The target is a VOC family protein from Eubacteriales.

Target sequence: MMKLEHVAIWTHQLESLKEFYVRYFGAEPNEKYVTEEDFDGRFTSYFLSFASGARLELMMLDCIPQGDNIRGFESTGLTHIAFSVDTQEELDRIFAELESGRVPIIGRPRMTGDGYYEACVLDPDGNRVEITVTP

Starting minibinder sequence: GEDAVERARRILNAIEDVGDRALFKYSFRKLYKYADSDEARDDVADQLEFLQDSGALQEFLDAAWDYFAAGGDDAEELLNVLKRVYEEVKNR

Structure prediction before any mutation:
Amino acid sequence: MMKLEHVAIWTHQLESLKEFYVRYFGAEPNEKYVTEEDFDGRFTSYFLSFASGARLELMMLDCIPQGDNIRGFESTGLTHIAFSVDTQEELDRIFAELESGRVPIIGRPRMTGDGYYEACVLDPDGNRVEITVTP
Amino acid sequence: GEDAVERARRILNAIEDVGDRALFKYSFRKLYKYADSDEARDDVADQLEFLQDSGALQEFLDAAWDYFAAGGDDAEELLNVLKRVYEEVKNR
């Protein structure tokens, strides 16, 4: 049976991004990987594990251009990641922690038109992160 | 003059707090999209640069955070948030 094993994010703020997912989403990081093999420079990465078994890979290499999406238009490509929790109460508890930490909020918890209870925040790189309760 | 995006990038690069950088990026993107002329975009950049140079950019970031956290999602309202903070600081 096929499973989504991981997705990966390039970042220039590896430790801040790791700390965000550990603190708010229960991520368990592995030992930081460091290599210069097959890269132009020093590559560093973490794999972040979640209870579901899927992982998020965070990668840093200085020569990767910083994404510059500050013009006002959406672009094709990956747009967000989403985490699910079992209950609205659990989502509300996590949201309160995010709000207390002054994490940028772009969607307060609400019922969506397609029946999900959902909130949305920005991670340290400005990626959209959704938290949802599936019906 | 220099493109408003390049001016905003310089401001962005000077922000140390990662959450504030994410918020600044999101906020500027909304304001840039809303602006319908180069002059309007330059006015936004002018106000943001003034706040940065005045040591008051954090006041806008705090106000923007409050606006979005309260459920705000309208670019014109966000522009008014920027204008209010700008006028307050300018008049000190």
């Amino acid at each position: 049976m096929m499973k989504l094993e991981h997705v990966a994010i390039w970042t220039h703020q590896l430790e801040s991004l790791k700390e965000f997912y550990v603190r708010y989403f229960g991520a368990e990081p592995n030992e930081k990987y460091v290599t210069e093999e097959d890269f132009d420079g020093r590559f560093t990465s973490y794999f972040l594990s979640f209870a579901s078994g899927a992982r998020l890979e965070l990668m840093m290499l200085d020569c990767i251009p910083q994404g510059d999406n500050i013009r006002g238009f959406e672009s094709t490509g990956l747009t967000h990641i989403a985490f699910s929790v079992d209950t609205q109460e659990e989502l509300d508890r996590i949201f309160a922690e995010l709000e207390s930490g002054r994490v940028p909020i772009i969607g307060r918890p609400r019922m969506t038109g397609d029946g999900y209870y959902e909130a949305c925040v920005l991670d340290p790189d400005g990626n959209r992160v959704e938290i949802t309760v599936t019906p | 003059g220099e493109d408003a995006v390049e001016r905003a990038r310089r401001i962005l690069n000077a922000i140390e707090d990662v959450g504030d950088r994410a918020l600044f990026k999101y906020s500027f993107r909304k304001l840039y999209k809303y602006a319908d002329s180069d002059e309007a975009r330059d006015d936004v950049a002018d106000q943001l640069e003034f706040l940065q140079d005045s040591g008051a950019l954090q006041e806008f970031l705090d106000a923007a955070w409050d606006y979005f956290a309260a459920g705000g999602d309208d670019a014109e309202e966000l522009l008014n948030v920027l204008k209010r903070v700008y006028e307050e600081v300018k008049n000190r």

All structures and outcomes here come from computed predictions of the interface, not from measurements.

## Y26E

Problem: In which direction does Y26E, in the binder's second helix, shift affinity for the target?

Solution: Downward; predicted affinity drops steeply, and the start remains the working design. Binder Y26 rests against target I106 and L122, whereas the mutant cannot be placed reliably on the target. A short, charged glutamate is probably a poor substitute for a ring covering two hydrophobic side chains.

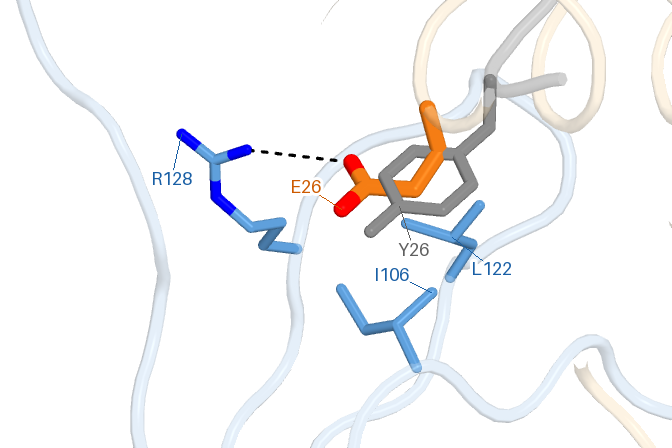
Y26E is shown with the old side chain in gray, the new one in orange and target I106, L122 and R128 in blue. Each close-up shows one of several predicted models, with close polar atoms joined by dashes; the text goes by what most predictions agree on, which may be fewer bonds.

## W65D

Problem: Could W65D, in the fourth helix, weaken the interaction?

Solution: Yes, it is predicted to weaken it greatly. Binder W65 lies across target E99, R102, V103 and I105 and hydrogen bonds to the backbone of R102 and V103. With aspartate, no dependable binding arrangement emerges, plausibly because so small a side chain cannot cover that broad patch.

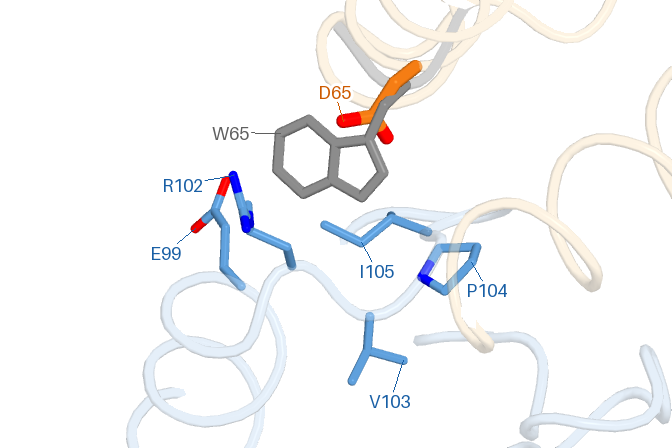
W65D is shown with target E99, R102, V103 and I105.

## V5A

Problem: Were the binder to carry V5A in its first helix, how would it fare against the working design?

Solution: It is predicted to fare better, and this mutant becomes the working design. Valine touches target I70 and R71, while alanine touches only R71, and binder Y32 also loses its hydrogen bond to that arginine. These losses do not explain the improvement.

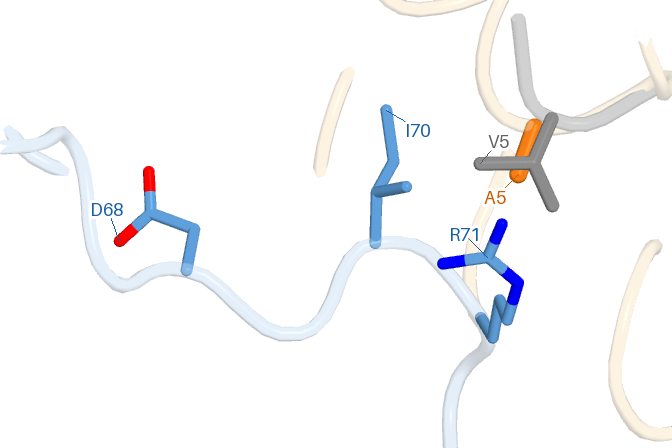
V5A is shown with target D68, I70 and R71.

## L23I

Problem: How does the L23I mutant compare in affinity with the working design, which now carries V5A?

Solution: It falls far short in the prediction. Binder L23, in the second helix, sits against target P104, but the mutant has no trustworthy placement. Isoleucine is just as large and similarly hydrophobic, so the trouble may be its branching closer to the backbone.

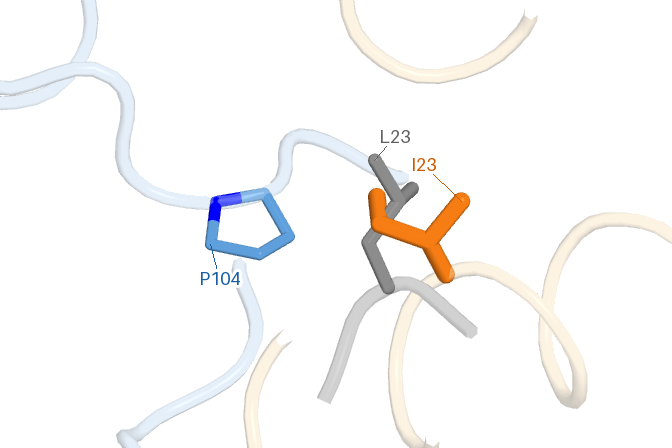
L23I is shown with target P104.

## W65R

Problem: Which way does W65R move affinity for the target?

Solution: Downward, and by a large predicted margin. Arginine keeps a hydrogen bond to the backbone of target R102, but gives up the one to V103 along with tryptophan's broad packing. It also brings a positive charge close to R102. Small contacts come and go along the binder's second helix, though lost coverage and charge repulsion seem the likelier causes.

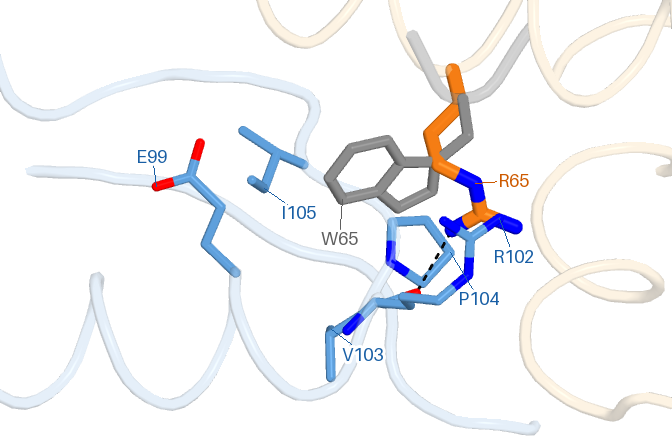
W65R is shown with target E99, R102, V103 and I105.

## K25Y

Problem: Could K25Y, in the second helix, loosen the binder's hold?

Solution: Yes, modelled binding is much weaker. Binder K25 forms a salt bridge with target D68 and a hydrogen bond to the D125 backbone. Tyrosine keeps the latter, adds one to the I70 backbone and leans on target N69, I70, D125 and G126, but loses the salt bridge. Among other changes, binder L23 leaves target P104, and binder V18 trades target Q13 and P124 for E19. The new contacts apparently cannot repay these losses.

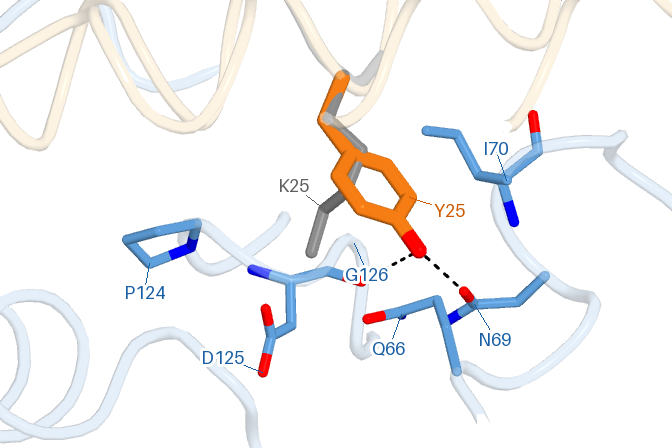
K25Y is shown with target N69, I70, D125 and G126, with the old binder overlaid on the new pose.

## K25N

Problem: With K25N instead, how would the binder fare relative to the working design?

Solution: It is expected to fare worse. Asparagine hydrogen bonds to the backbone of target P124 in place of lysine's links to D68 and D125. The binder shifts, finding new contacts at target E19 and F20 while its own D3 and A5 lose target R71. Both replacements suggest that lysine's reach and charge help hold the binder in position.

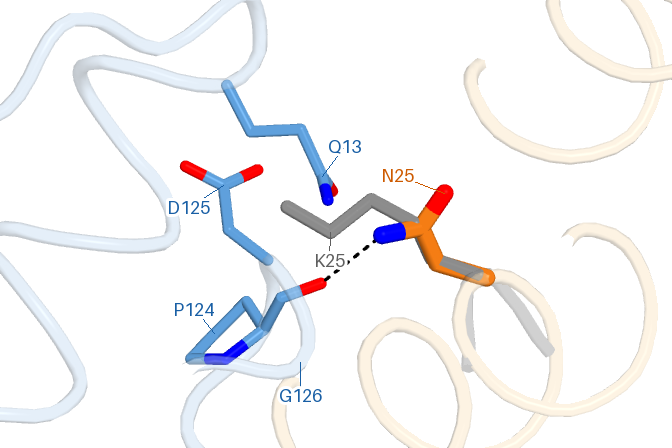
K25N is shown with target Q13, P124, D125 and G126, with the old binder overlaid on the new pose.

## A69L

Problem: How does the affinity of the A69L mutant compare with that of the working design?

Solution: Its computed affinity falls far below. Binder A69, in the fourth helix, nestles against target I105 while its backbone hydrogen bonds to target R108. Leucine leaves the complex without a convincing arrangement, perhaps because such a close approach has no room for extra bulk.

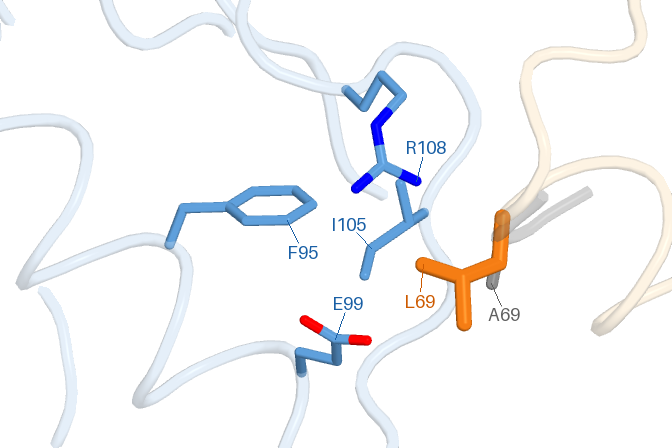
A69L is shown with target F95, E99, I105 and R108.

## L23F

Problem: In which direction does L23F shift affinity?

Solution: Downward; a large drop is predicted. Leucine's fit against target P104 gives way to a complex too uncertain to interpret. Since both phenylalanine and isoleucine fare badly, this position appears to need a particular shape as well as hydrophobic character.

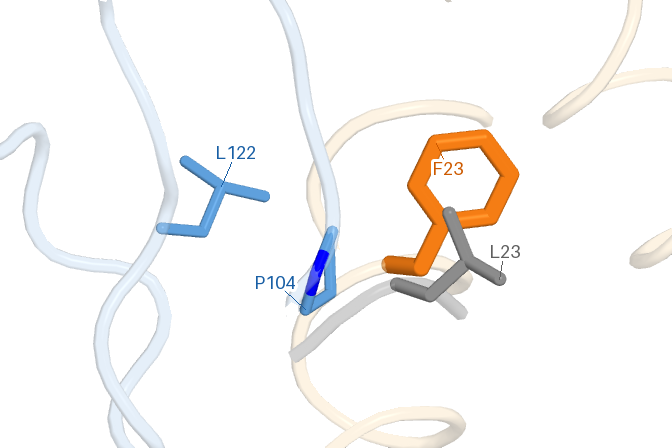
L23F is shown with target P104 and L122.

## R29L

Problem: Might R29L, in the second helix, weaken the interaction?

Solution: Yes, severely, according to the prediction. Binder R29 runs along a target loop, touching I70 and G72, hydrogen bonding to the N69 backbone and pairing with the charge of E74. The mutant finds no reliable position, possibly because leucine's side chain can make neither polar interaction.

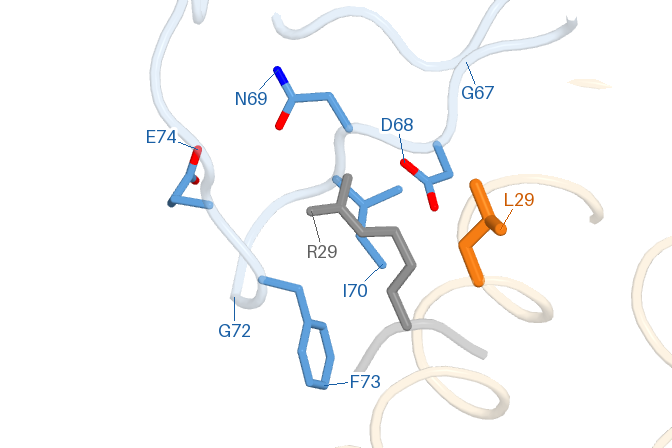
R29L is shown with target N69, I70, G72 and E74.

## E6P

Problem: Were the first helix to carry E6P, how would the binder fare?

Solution: It is predicted to do worse than the working design. Both glutamate and proline only graze target R71, and binder Y32 even regains its hydrogen bond to that residue, so the contacts do not account for the decline. Proline lacks a backbone amide hydrogen and may unsettle the helix.

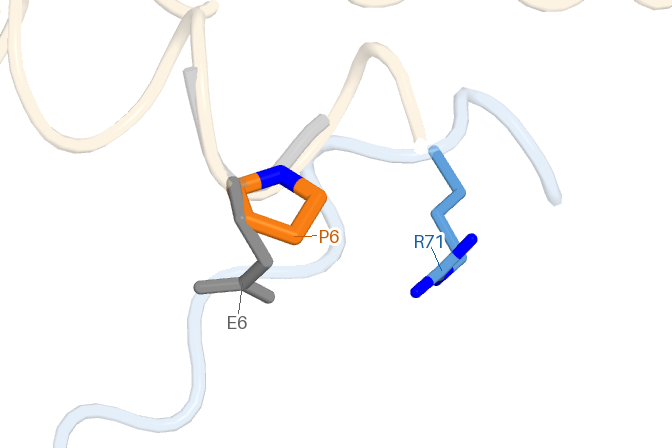
E6P is shown with target R71.

## R29Q

Problem: Where does the R29Q mutant stand in affinity beside the working design?

Solution: It outperforms it in the prediction, and R29Q is carried forward with V5A. Glutamine gives up the salt bridge with target E74, but keeps the N69 backbone hydrogen bond and the contacts with I70 and G72, and adds R71. Binder Y32 now hydrogen bonds to target R71 and meets F73, while binder K33 bonds to the backbone of target G72. Taken with R29L, this suggests that hydrogen bonding to the loop matters more here than positive charge.

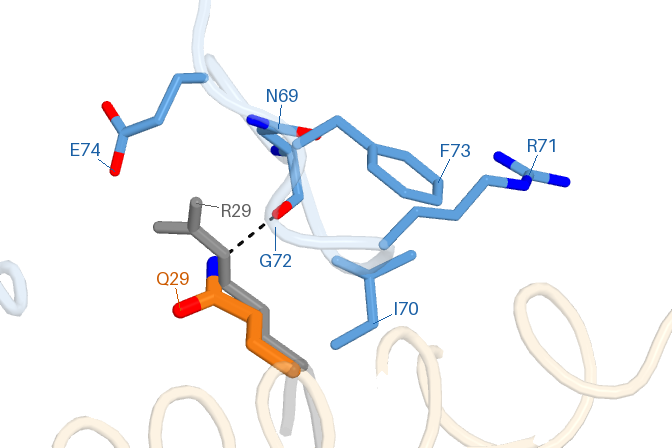
R29Q is shown with target N69, I70, R71, G72, F73 and E74.

## G19N

Problem: Which way does G19N, in the second helix, shift affinity?

Solution: Upward; predicted affinity rises, and G19N joins the working design. Glycine scarcely reaches target P104, whereas asparagine settles against it and hydrogen bonds to the backbone of target G101. Binder D66 also gains a salt bridge with target R102. The added side chain seems to fill unused space while offering an amide to accessible backbone.

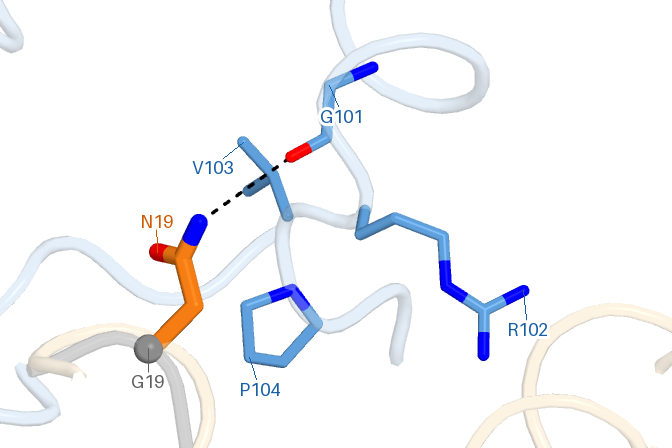
G19N is shown with target G101, R102, V103 and P104.

## R9V

Problem: Could R9V, in the first helix, weaken the interaction?

Solution: Unlikely; predicted binding stays similar, and the working design keeps R9. Both side chains contact target I70. Valine removes a positive charge near target R71, while binder W65 loses its packing against target V103. These changes may offset each other, or both may be minor.

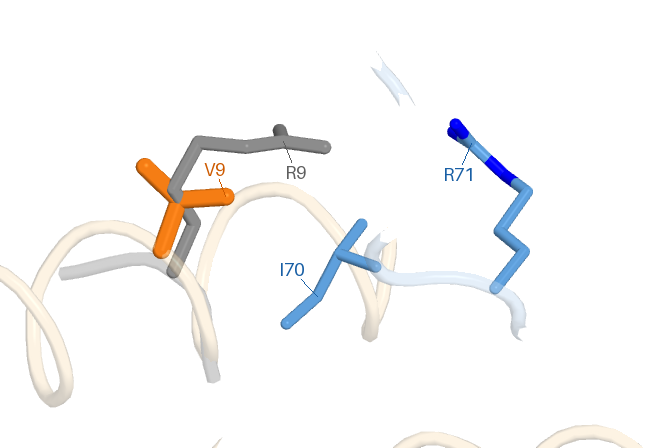
R9V is shown with target I70 and R71.

## Y26R

Problem: If the binder carried Y26R, how would it fare against the working design?

Solution: It is expected to fare far worse. Arginine still reaches target I106 and L122, but places its charge near target R128. Binder W65 also loses its packing against target V103, and binder D66 its salt bridge with target R102, although binder R9 no longer crowds the charge of target R71. Together with Y26E, this points to a site that prefers an uncharged ring to a charge of either sign.

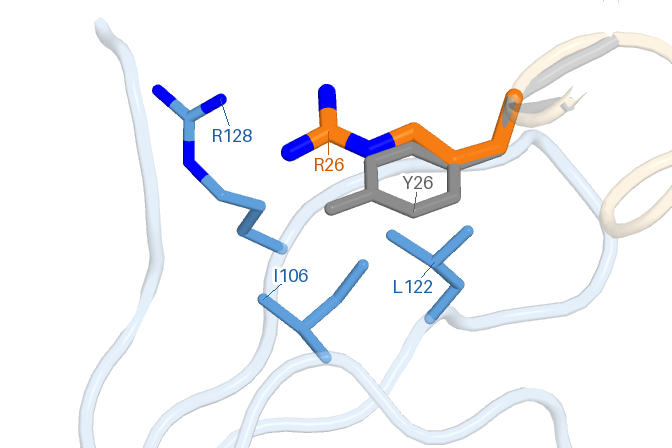
Y26R is shown with target I106, L122 and R128.

## F68L

Problem: How does the F68L mutant compare in affinity with the working design?

Solution: The two match closely in the prediction, so the working design keeps F68. At this fourth-helix position, phenylalanine and leucine both merely brush target I105, which is probably why the exchange matters little.

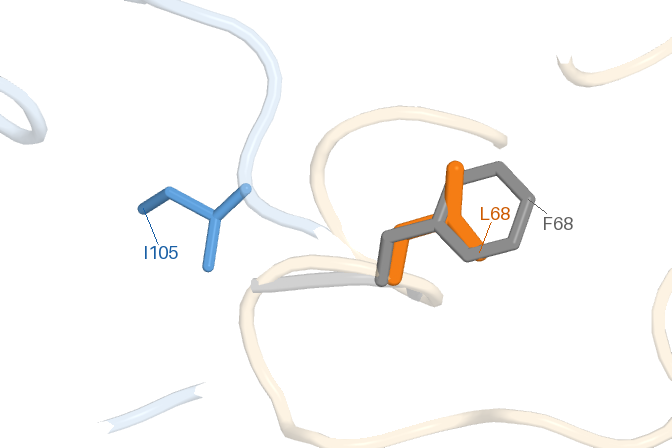
F68L is shown with target I105.

## The resulting design

The best design overall carries V5A, G19N and R29Q. It is predicted to bind far better than the start, and its interface is modelled with confidence.

Final sequence: GEDAAERARRILNAIEDVNDRALFKYSFQKLYKYADSDEARDDVADQLEFLQDSGALQEFLDAAWDYFAAGGDDAEELLNVLKRVYEEVKNR

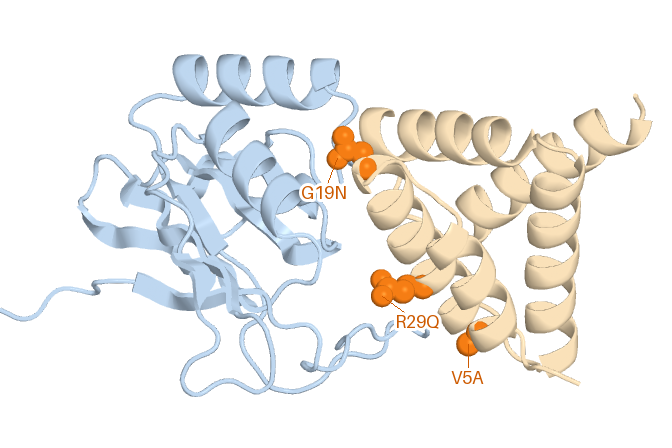
The whole final complex is shown with the target in pale blue, the binder in pale orange and the side chains that differ from the start as orange spheres.

## What this target wants

The predictions favor an interface carried by the binder's second and fourth helices. Its hydrophobic contacts call for leucine at 23 against target P104, tyrosine at 26 over target I106 and L122, and tryptophan at 65 across target E99, R102, V103 and I105. A small alanine suits position 69, where the binder's backbone meets target R108.

Around these, the predictions favor polar side chains that reach the target's backbone: asparagine at 19 for G101, glutamine at 29 for N69, and lysine at 25 for D125, with its charge paired to target D68. Alanine is preferred to valine at binder position 5, while positions 9 and 68 tolerate valine and leucine, respectively.

The binder edits to avoid, on this computed evidence, are charges at 26 or 65, differently shaped hydrophobic residues at 23, added bulk at 69, loss of the lysine at 25, a nonpolar side chain at 29 and proline at 6.